# Designing a nanobody against ParE

Target, plasmid stabilization system protein ParE from Verrucomicrobiae: MPAKIYPAARERILEVWDYTEKKWGEQQADAYVRELVSEIETVSAQRHRWRPVLDEALKGVYFFRHRHHYVFFRELTKRRLGVISVLHEKMDLPARLREDAGRE

Starting nanobody: QVQLQESGGGLVQPGGSLRLSCAASGFTVNDYRMSWVRQAPGEGREWVSTISQGGAATYYADSVKGRFTIARDNVKNTLYLLMDSLKSDDTAVYYCARIDEGYFEADYWGQGTQVTVSS

Modelled complex:
């Protein structure tokens, strides 16, 4: 089932596209975002790859890594994910995730 | 050198009880957020419970609330997970984890201890 992309995550994915487009062009940006979305769907069926966020304010949040980005998500139903954020590895991950999770 | 050593796992019948221990060395358990995390075959790691720095607050996954208790012994520098009313769904390897303040992941994990709940 297609993942639900929450508002904050949608904005983050657009930021990833914009950054990638500026550095490598539109074709590479499209390819990267397509890869990212495809990986989200793959991971929804591969529960052994789910890593829990170990922050008590963020119960039930999991993540996986795709290249230089972390994808944060919740399980909505069996085999469907709700993506709450996509953050670059060099960001302040706890602060930005809490901000994005507040916009679910 | 930071080390975490879990013990106390085993085979138990449904409805039974176990106490898991995590002996810590190289740091003071009371100074860190400490967690129990479990992993069943083919599944991702599932957060089970966390105890705050100083131990003032404890937190549990909904699947274990009311059945599991996280505790620590500062004299022995040991974290515990007291498990009651065990079910087959609790079958997993249980890991003790120290939480890294800069990330969402533990910076140190134990080797794990197997808990098997089987009739």
């Amino acid at each position: 089932m297609p993942a639900k992309i929450y508002p904050a995550a949608r904005e983050r994915i657009l930021e990833v596209w914009d950054y990638t487009e500026k550095k490598w062009g539109e074709q590479q940006a499209d390819a990267y975002v397509r890869e990212l979305v495809s990986e989200i769907e793959t991971v929804s069926a591969q529960r052994h790859r789910w890593r829990p966020v170990l922050d008590e304010a963020l119960k039930g949040v999991y993540f996986f890594r795709h290249r230089h980005h972390y994808v944060f998500f919740r399980e909505l139903t069996k085999r469907r994910l709700g993506v709450i954020s996509v953050l670059h590895e060099k960001m302040d991950l706890p602060a930005r995730l809490r901000e994005d999770a507040g916009r679910e | 050198q930071v080390q975490l050593q879990e013990s106390g796992g085993g085979l138990v019948q449904p409805g039974g009880s176990l106490r898991l221990s995590c002996a810590a060395s190289g740091f003071t358990v009371n100074d860190y957020r400490m967690s129990w995390v479990r992993q069943a075959p083919g599944e991702g790691r599932e957060w089970v419970s966390t105890i705050s720095q100083g131990g003032a607050a404890t937190y549990y996954a909904d699947s274990v609330k009311g059945r599991f208790t996280i505790a620590r012994d500062n004299v022995k520098n040991t974290l515990y997970l007291l498990m009651d009313s065990l079910k087959s769904d609790d079958t997993a390897v249980y890991y003790c984890a120290r939480i890294d303040e800069g990330y969402f992941e533990a910076d140190y994990w134990g080797q794990g201890t197997q808990v098997t709940v089987s009739s």

The modelled site on ParE includes a loop running from W50 to K59, strand residues such as F63, Y70 and F72, and helical residues such as R47, L93, P94, L97 and R98. Numbering is sequential along each chain and follows no antibody scheme. All structures and binding outcomes here are computer predictions, with nothing measured.

Each step applies one or more swaps to the running best nanobody, initially the starting sequence.

## Step 1

Problem: How does F104L, in CDR3, affect the predicted favourability of binding?

Solution: It goes down, so the starting design stays. Neither version has a reliable placement on ParE, so contacts cannot explain the loss.

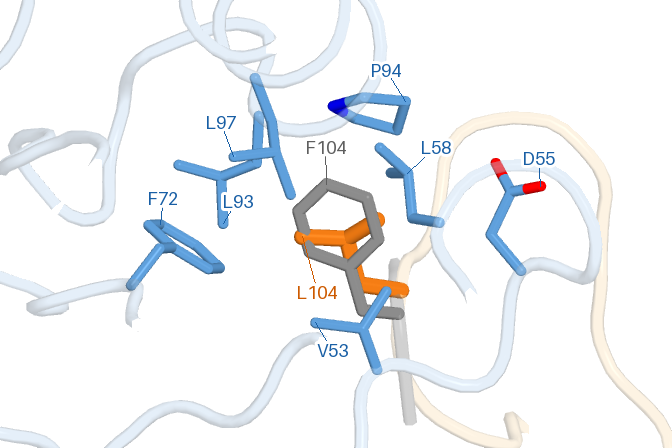
F104L near target V53, F72, L93, P94 and L97, with the old side chain gray, the new one orange and target residues blue. The close-ups each come from a single predicted structure, whose polar contacts are dashed; the text follows the consensus of the predictions, so the two can differ.

## Step 2

Problem: The CDR3 variant E105M is claimed to bind better than the running best. Agree or disagree?

Solution: Agree, it is predicted to bind better, and E105M is kept. The nanobody now has a defined position, with M105 against target F63, Y70 and F72. A flexible, nonpolar methionine probably suits this aromatic patch better than glutamate, whose charge is costly to bury.

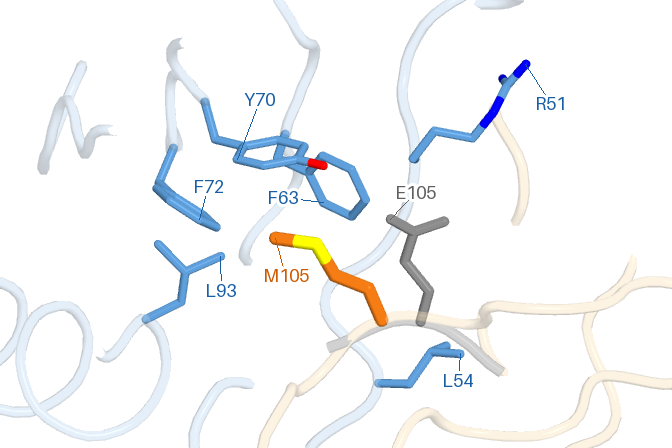
E105M near target F63, Y70, F72 and L93.

## Step 3

Problem: Can the CDR2 variant S52H out-bind the running best?

Solution: Yes, in the model it can, and S52H is kept. Serine has no lasting contact, whereas histidine hydrogen-bonds to target E56, plausibly thanks to its longer reach. The backbone of binder Y60 also gains a hydrogen bond to target K59.

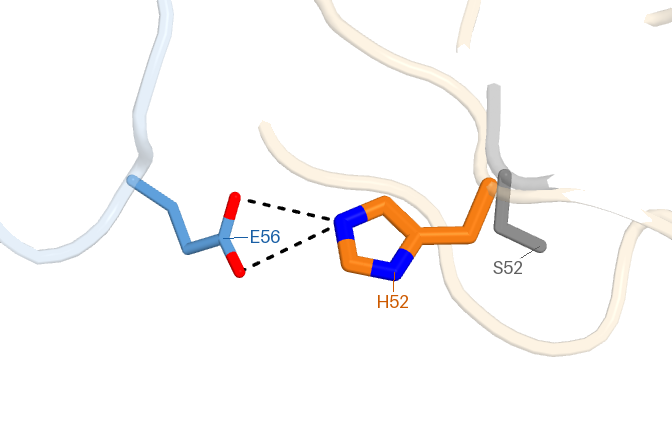
S52H near target E56.

## Step 4

Problem: Is M105E expected to enhance or reduce affinity?

Solution: It is expected to reduce it sharply, so M105 stays. Methionine rests against target F63, Y70, F72 and L93. Restoring glutamate leaves no dependable binding arrangement, suggesting that binder H52 cannot make up for the lost nonpolar contacts.

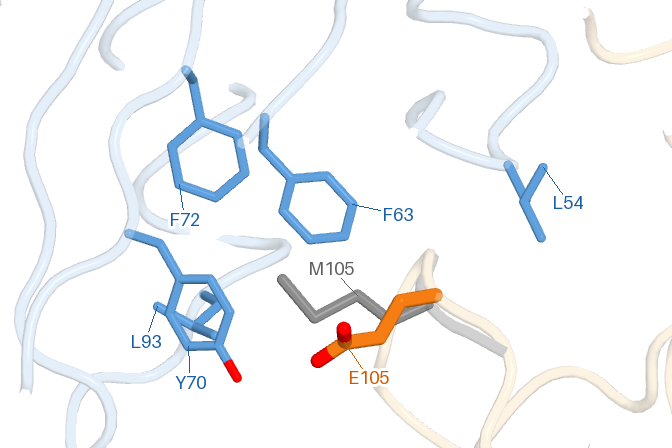
M105E near target F63, Y70, F72 and L93.

## Step 5

Problem: Are S35D in CDR1 and I99F and G102F in CDR3 together likely to reinforce the interaction?

Solution: No, they are predicted to undermine it severely and are dropped. Beforehand, binder S35 has no stable contact, I99 sits against target L54, and G102 grazes target P94. The variant cannot be placed reliably. Added charge or bulk may be responsible, but no single swap can be blamed.

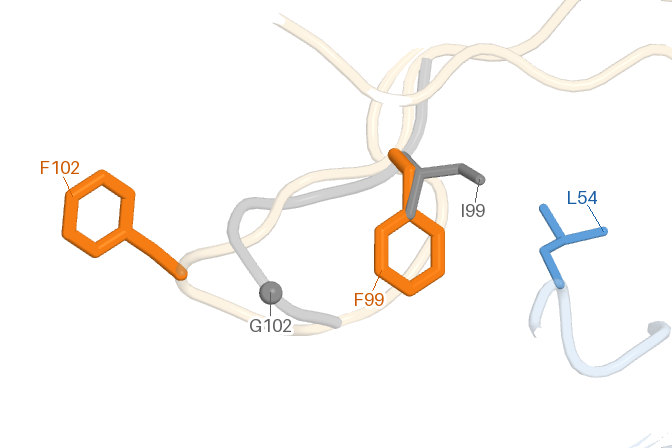
G102F and I99F near target L54, with the variant laid onto the earlier design's pose.

## Step 6

Problem: Should I99R be avoided?

Solution: Yes, predicted binding drops steeply. Isoleucine makes a nonpolar contact with target L54, while the arginine variant finds no settled position. A long, charged side chain probably fits poorly beside that leucine.

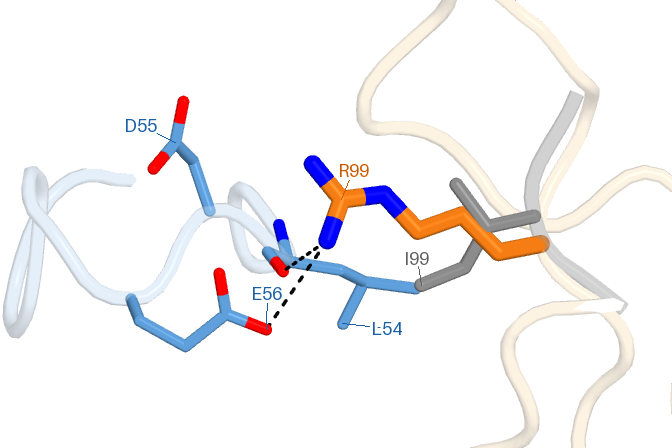
I99R near target L54, D55 and E56.

## Step 7

Problem: How do S35M, M105W and A106Y together affect the computed favourability of binding?

Solution: It falls a long way, and none is kept. In the running best, M105 lies on the target's aromatic patch, A106 in CDR3 brushes target L54, and S35 has no regular partner. All three grow, and the model loses a clear placement. Crowding is plausible, though its source is unresolved.

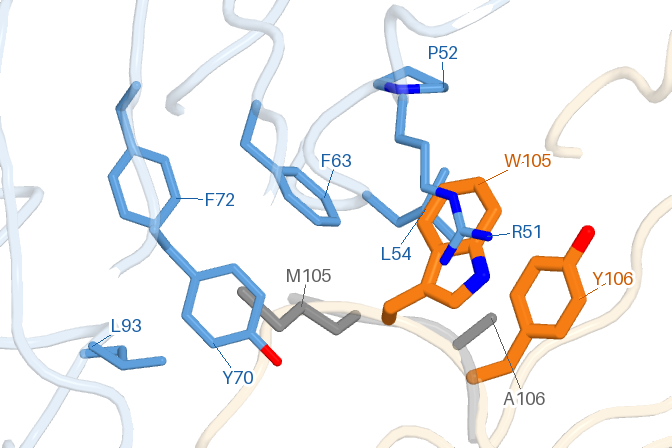
M105W and A106Y near target P52, L54, F63, Y70 and F72.

## Step 8

Problem: The F104W variant is claimed to be a better binder than the running best. Agree or disagree?

Solution: Disagree; it is predicted to bind worse. Both rings contact target V53, F72, L93, P94 and L97, and the backbone hydrogen bond to target L54 holds. Tryptophan trades packing on target L58 for L54 and D55. Elsewhere, binder G44 loses its backbone bond to target R47, and binder M105 loses target F72, suggesting that the larger ring shifts the nanobody.

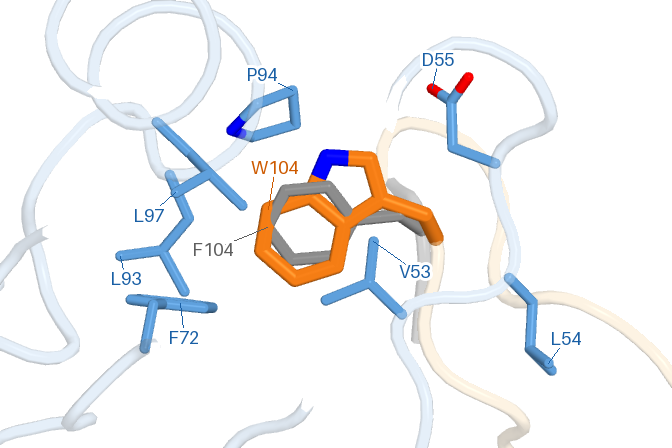
F104W near target V53, L54, D55, F72 and P94.

## Step 9

Problem: Can the CDR3 variant Y103G out-bind the running best?

Solution: Yes, it is predicted to, and Y103G is kept. Tyrosine leans on target P94, which glycine only skims. Reduced contact does not explain the gain, though glycine's flexibility may help the loop settle.

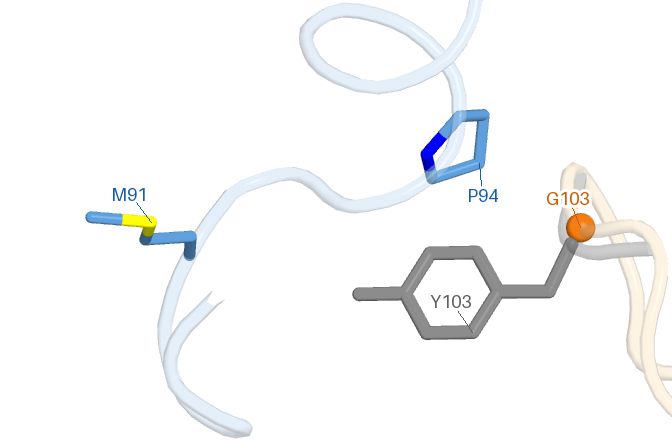
Y103G near target M91 and P94.

## Step 10

Problem: With binder G103 in place, is M105E expected to enhance or reduce affinity?

Solution: A large reduction is expected, so methionine stays. Of target F63, Y70, F72 and L93, glutamate retains only F63. Binder F104 picks up target F63, while binder R45 loses target R51. Poorer coverage of the nonpolar patch is the likely cost.

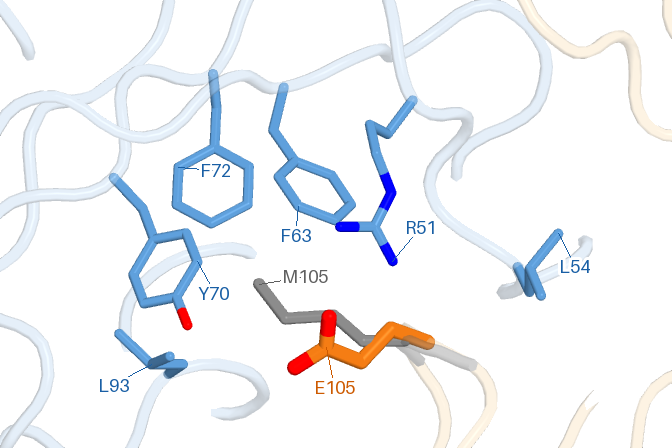
M105E near target R51, F63, Y70, F72 and L93.

## Step 11

Problem: Is S35I likely to reinforce the interaction?

Solution: No, the modelled interaction is badly undermined. Serine lightly touches target L54, and with isoleucine no trustworthy complex emerges. There may be too little room for a larger residue, even a nonpolar one.

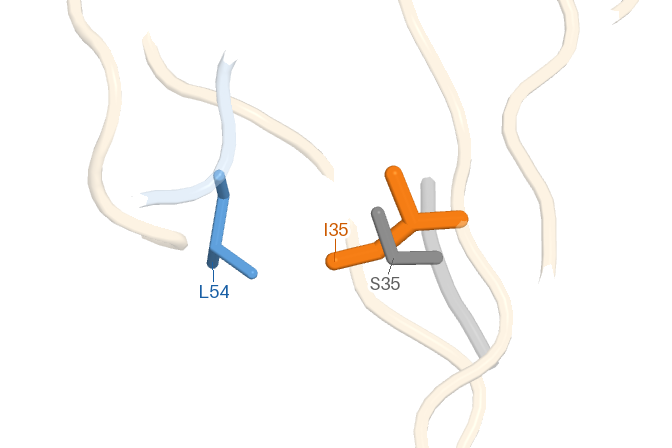
S35I near target L54.

## Step 12

Problem: Should the combination of I99V, F104Y and A106G be avoided?

Solution: Yes, predicted binding drops. Binder position 99 still meets target L54, and 106 still grazes it. Tyrosine at 104 exchanges target F72 and L93 for D55 and L58, and adds a hydrogen bond to the backbone of target P94. Binder W47 gains target E56. New contacts thus guarantee no gain, and the swaps' separate effects are unknown.

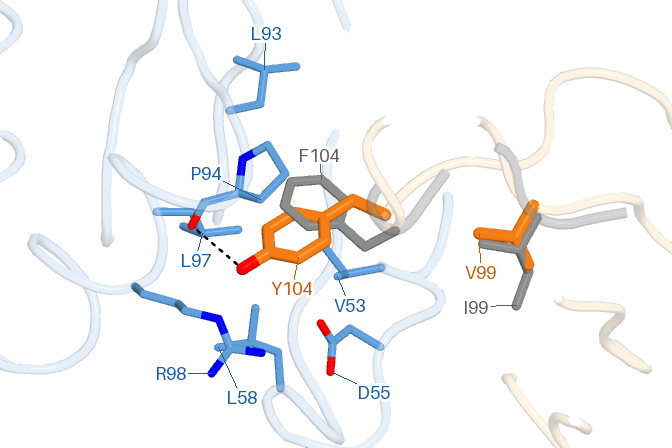
F104Y and I99V near target V53, D55, L58, P94 and L97.

## Step 13

Problem: How do T28I in CDR1, I99V and F104L together affect the predicted favourability of binding?

Solution: It goes up, and all three are kept. Binder position 28 has no lasting contact either way, and V99 still meets target L54. Leucine at 104 gives up target F72 but retains V53, L93, P94, L97 and the backbone bond to L54. Binder G103 gains a backbone hydrogen bond with target D55 and binder W47 reaches target E56, while binder M105 loses target L93.

Smaller side chains may let CDR3 sit closer, but no swap earns individual credit. F104L alone lowers predicted binding in step 1, so its effect may depend on its surroundings.

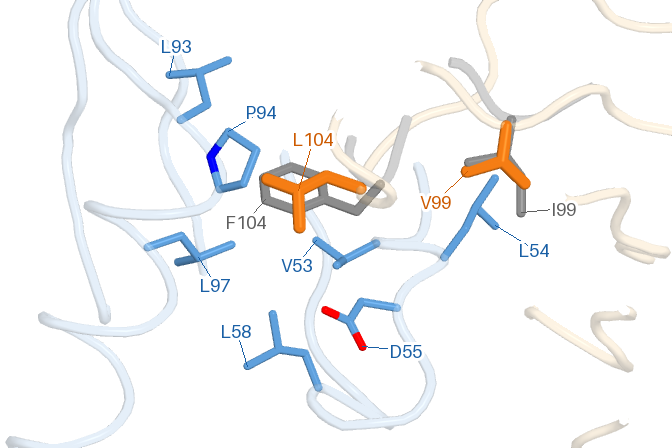
F104L and I99V near target V53, L54, D55, L93, P94 and L97.

## Step 14

Problem: The G102N variant is claimed to bind better than the running best. Agree or disagree?

Solution: Disagree; predicted binding is about equal, so glycine stays. Its backbone hydrogen bond to target R98 gives way to asparagine's contact with target P94, perhaps an even trade.

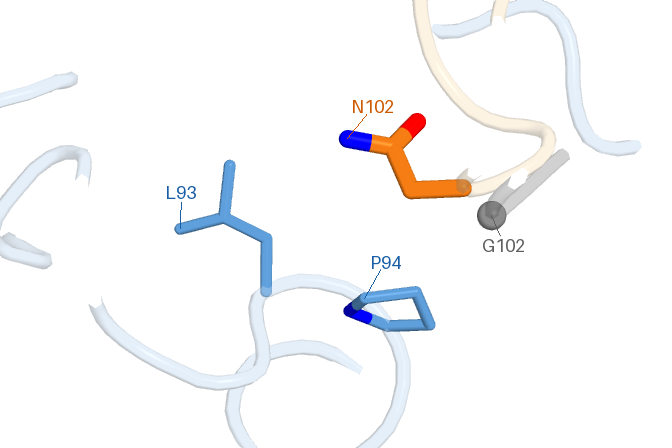
G102N near target L93 and P94.

## Step 15

Problem: Can the G103D variant out-bind the running best?

Solution: No, it falls short in the model. Glycine's backbone bond with target D55 disappears, and aspartate only brushes target L54, D55 and R98. Reduced flexibility or repulsion from D55 could be the cause.

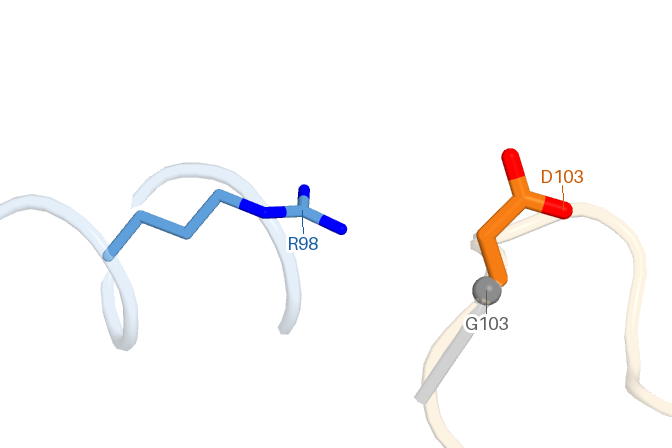
G103D near target R98.

## Step 16

Problem: Are A57T in CDR2, L104I and M105E together expected to enhance or reduce affinity?

Solution: They are expected to reduce it and are dropped. Binder position 57 has no steady partner before or after. I104 keeps the backbone bond to target L54 and contact with P94, but trades target V53, L93 and L97 for F72. E105 retains target F63 and Y70, hydrogen-bonding to the latter, but loses F72. Binder V37 and W47 lose target P52 and L54, respectively. Lost nonpolar packing probably outweighs the new bond.

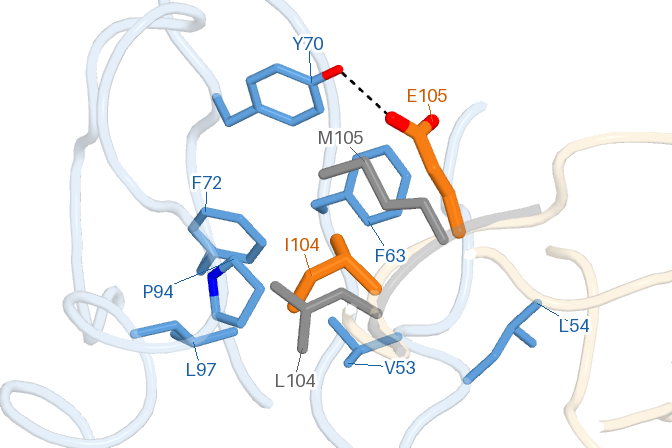
L104I and M105E near target V53, F63, Y70, F72 and P94.

## Step 17

Problem: Is M105E alone now likely to reinforce the interaction?

Solution: No, it is predicted to weaken it greatly. Glutamate keeps target F63 but loses Y70 and F72, while binder V37 and R45 lose packing on target P52 and R51, respectively. The penalty exceeds that of step 16, where the hydrogen bond to target Y70 may soften it.

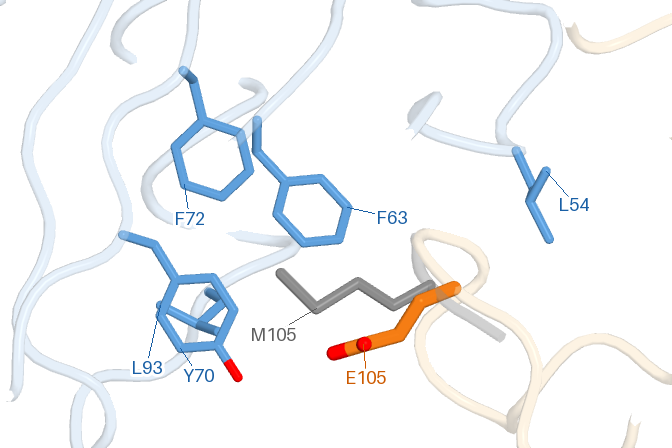
M105E near target L54, F63, Y70 and F72.

## Step 18

Problem: Should L104I alone be avoided?

Solution: Not necessarily; it is about neutral for predicted binding, and leucine stays. Isoleucine retains target V53, P94 and the backbone bond to L54, but loses L93 and L97. Binder M105 picks up target L93, which may compensate.

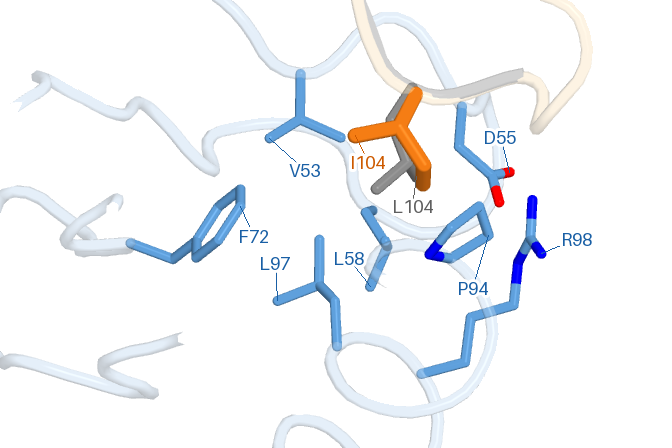
L104I near target V53, F72, P94 and L97.

## Step 19

Problem: How does M105V affect the computed favourability of binding?

Solution: It goes down, so methionine stays. Valine touches target F63 but loses Y70 and F72. It is nonpolar, yet apparently too short to span the patch.

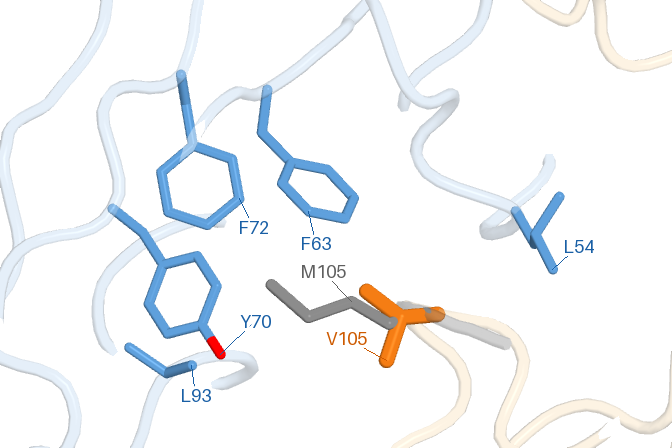
M105V near target F63, Y70, F72 and L93.

## The overall best design

The design from step 13: QVQLQESGGGLVQPGGSLRLSCAASGFIVNDYRMSWVRQAPGEGREWVSTIHQGGAATYYADSVKGRFTIARDNVKNTLYLLMDSLKSDDTAVYYCARVDEGGLMADYWGQGTQVTVSS

It carries T28I, S52H, I99V, Y103G, F104L and E105M. It has a confidently modelled interface and is predicted to bind far better than the start.

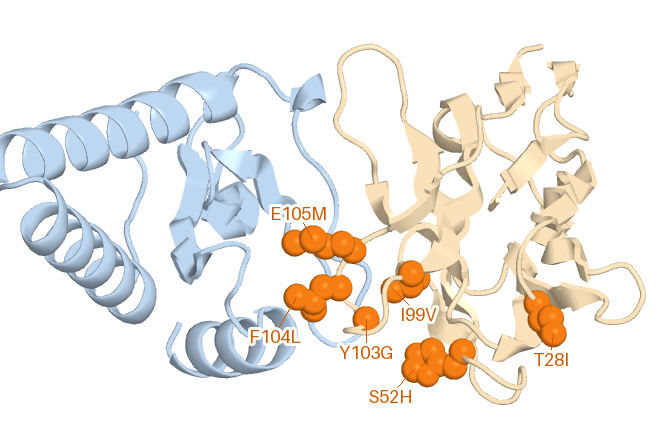
The final complex, with ParE pale blue, the nanobody pale orange and side chains that differ from the start as orange spheres.

## What ParE wants from a binder

The predictions favor a nonpolar CDR3 core of moderate size. Binder position 105 does best with methionine spanning target F63, Y70 and F72. At binder 104, leucine or isoleucine fits against target V53 and P94 while the backbone bonds to target L54. Valine or isoleucine at binder 99 also meets L54.

Around this core, they favor glycine at binder 103, backbone-bonded to target D55, histidine at 52 reaching target E56, and a small serine at 35. The unchanged framework adds contacts, including salt bridges from binder E43 and D62 to target R47 and K59, respectively.

In the binder, the predictions argue against glutamate or valine at 105, arginine at 99, aspartate at 103, tryptophan at 104, isoleucine at 35, and enlarging several interface side chains at once.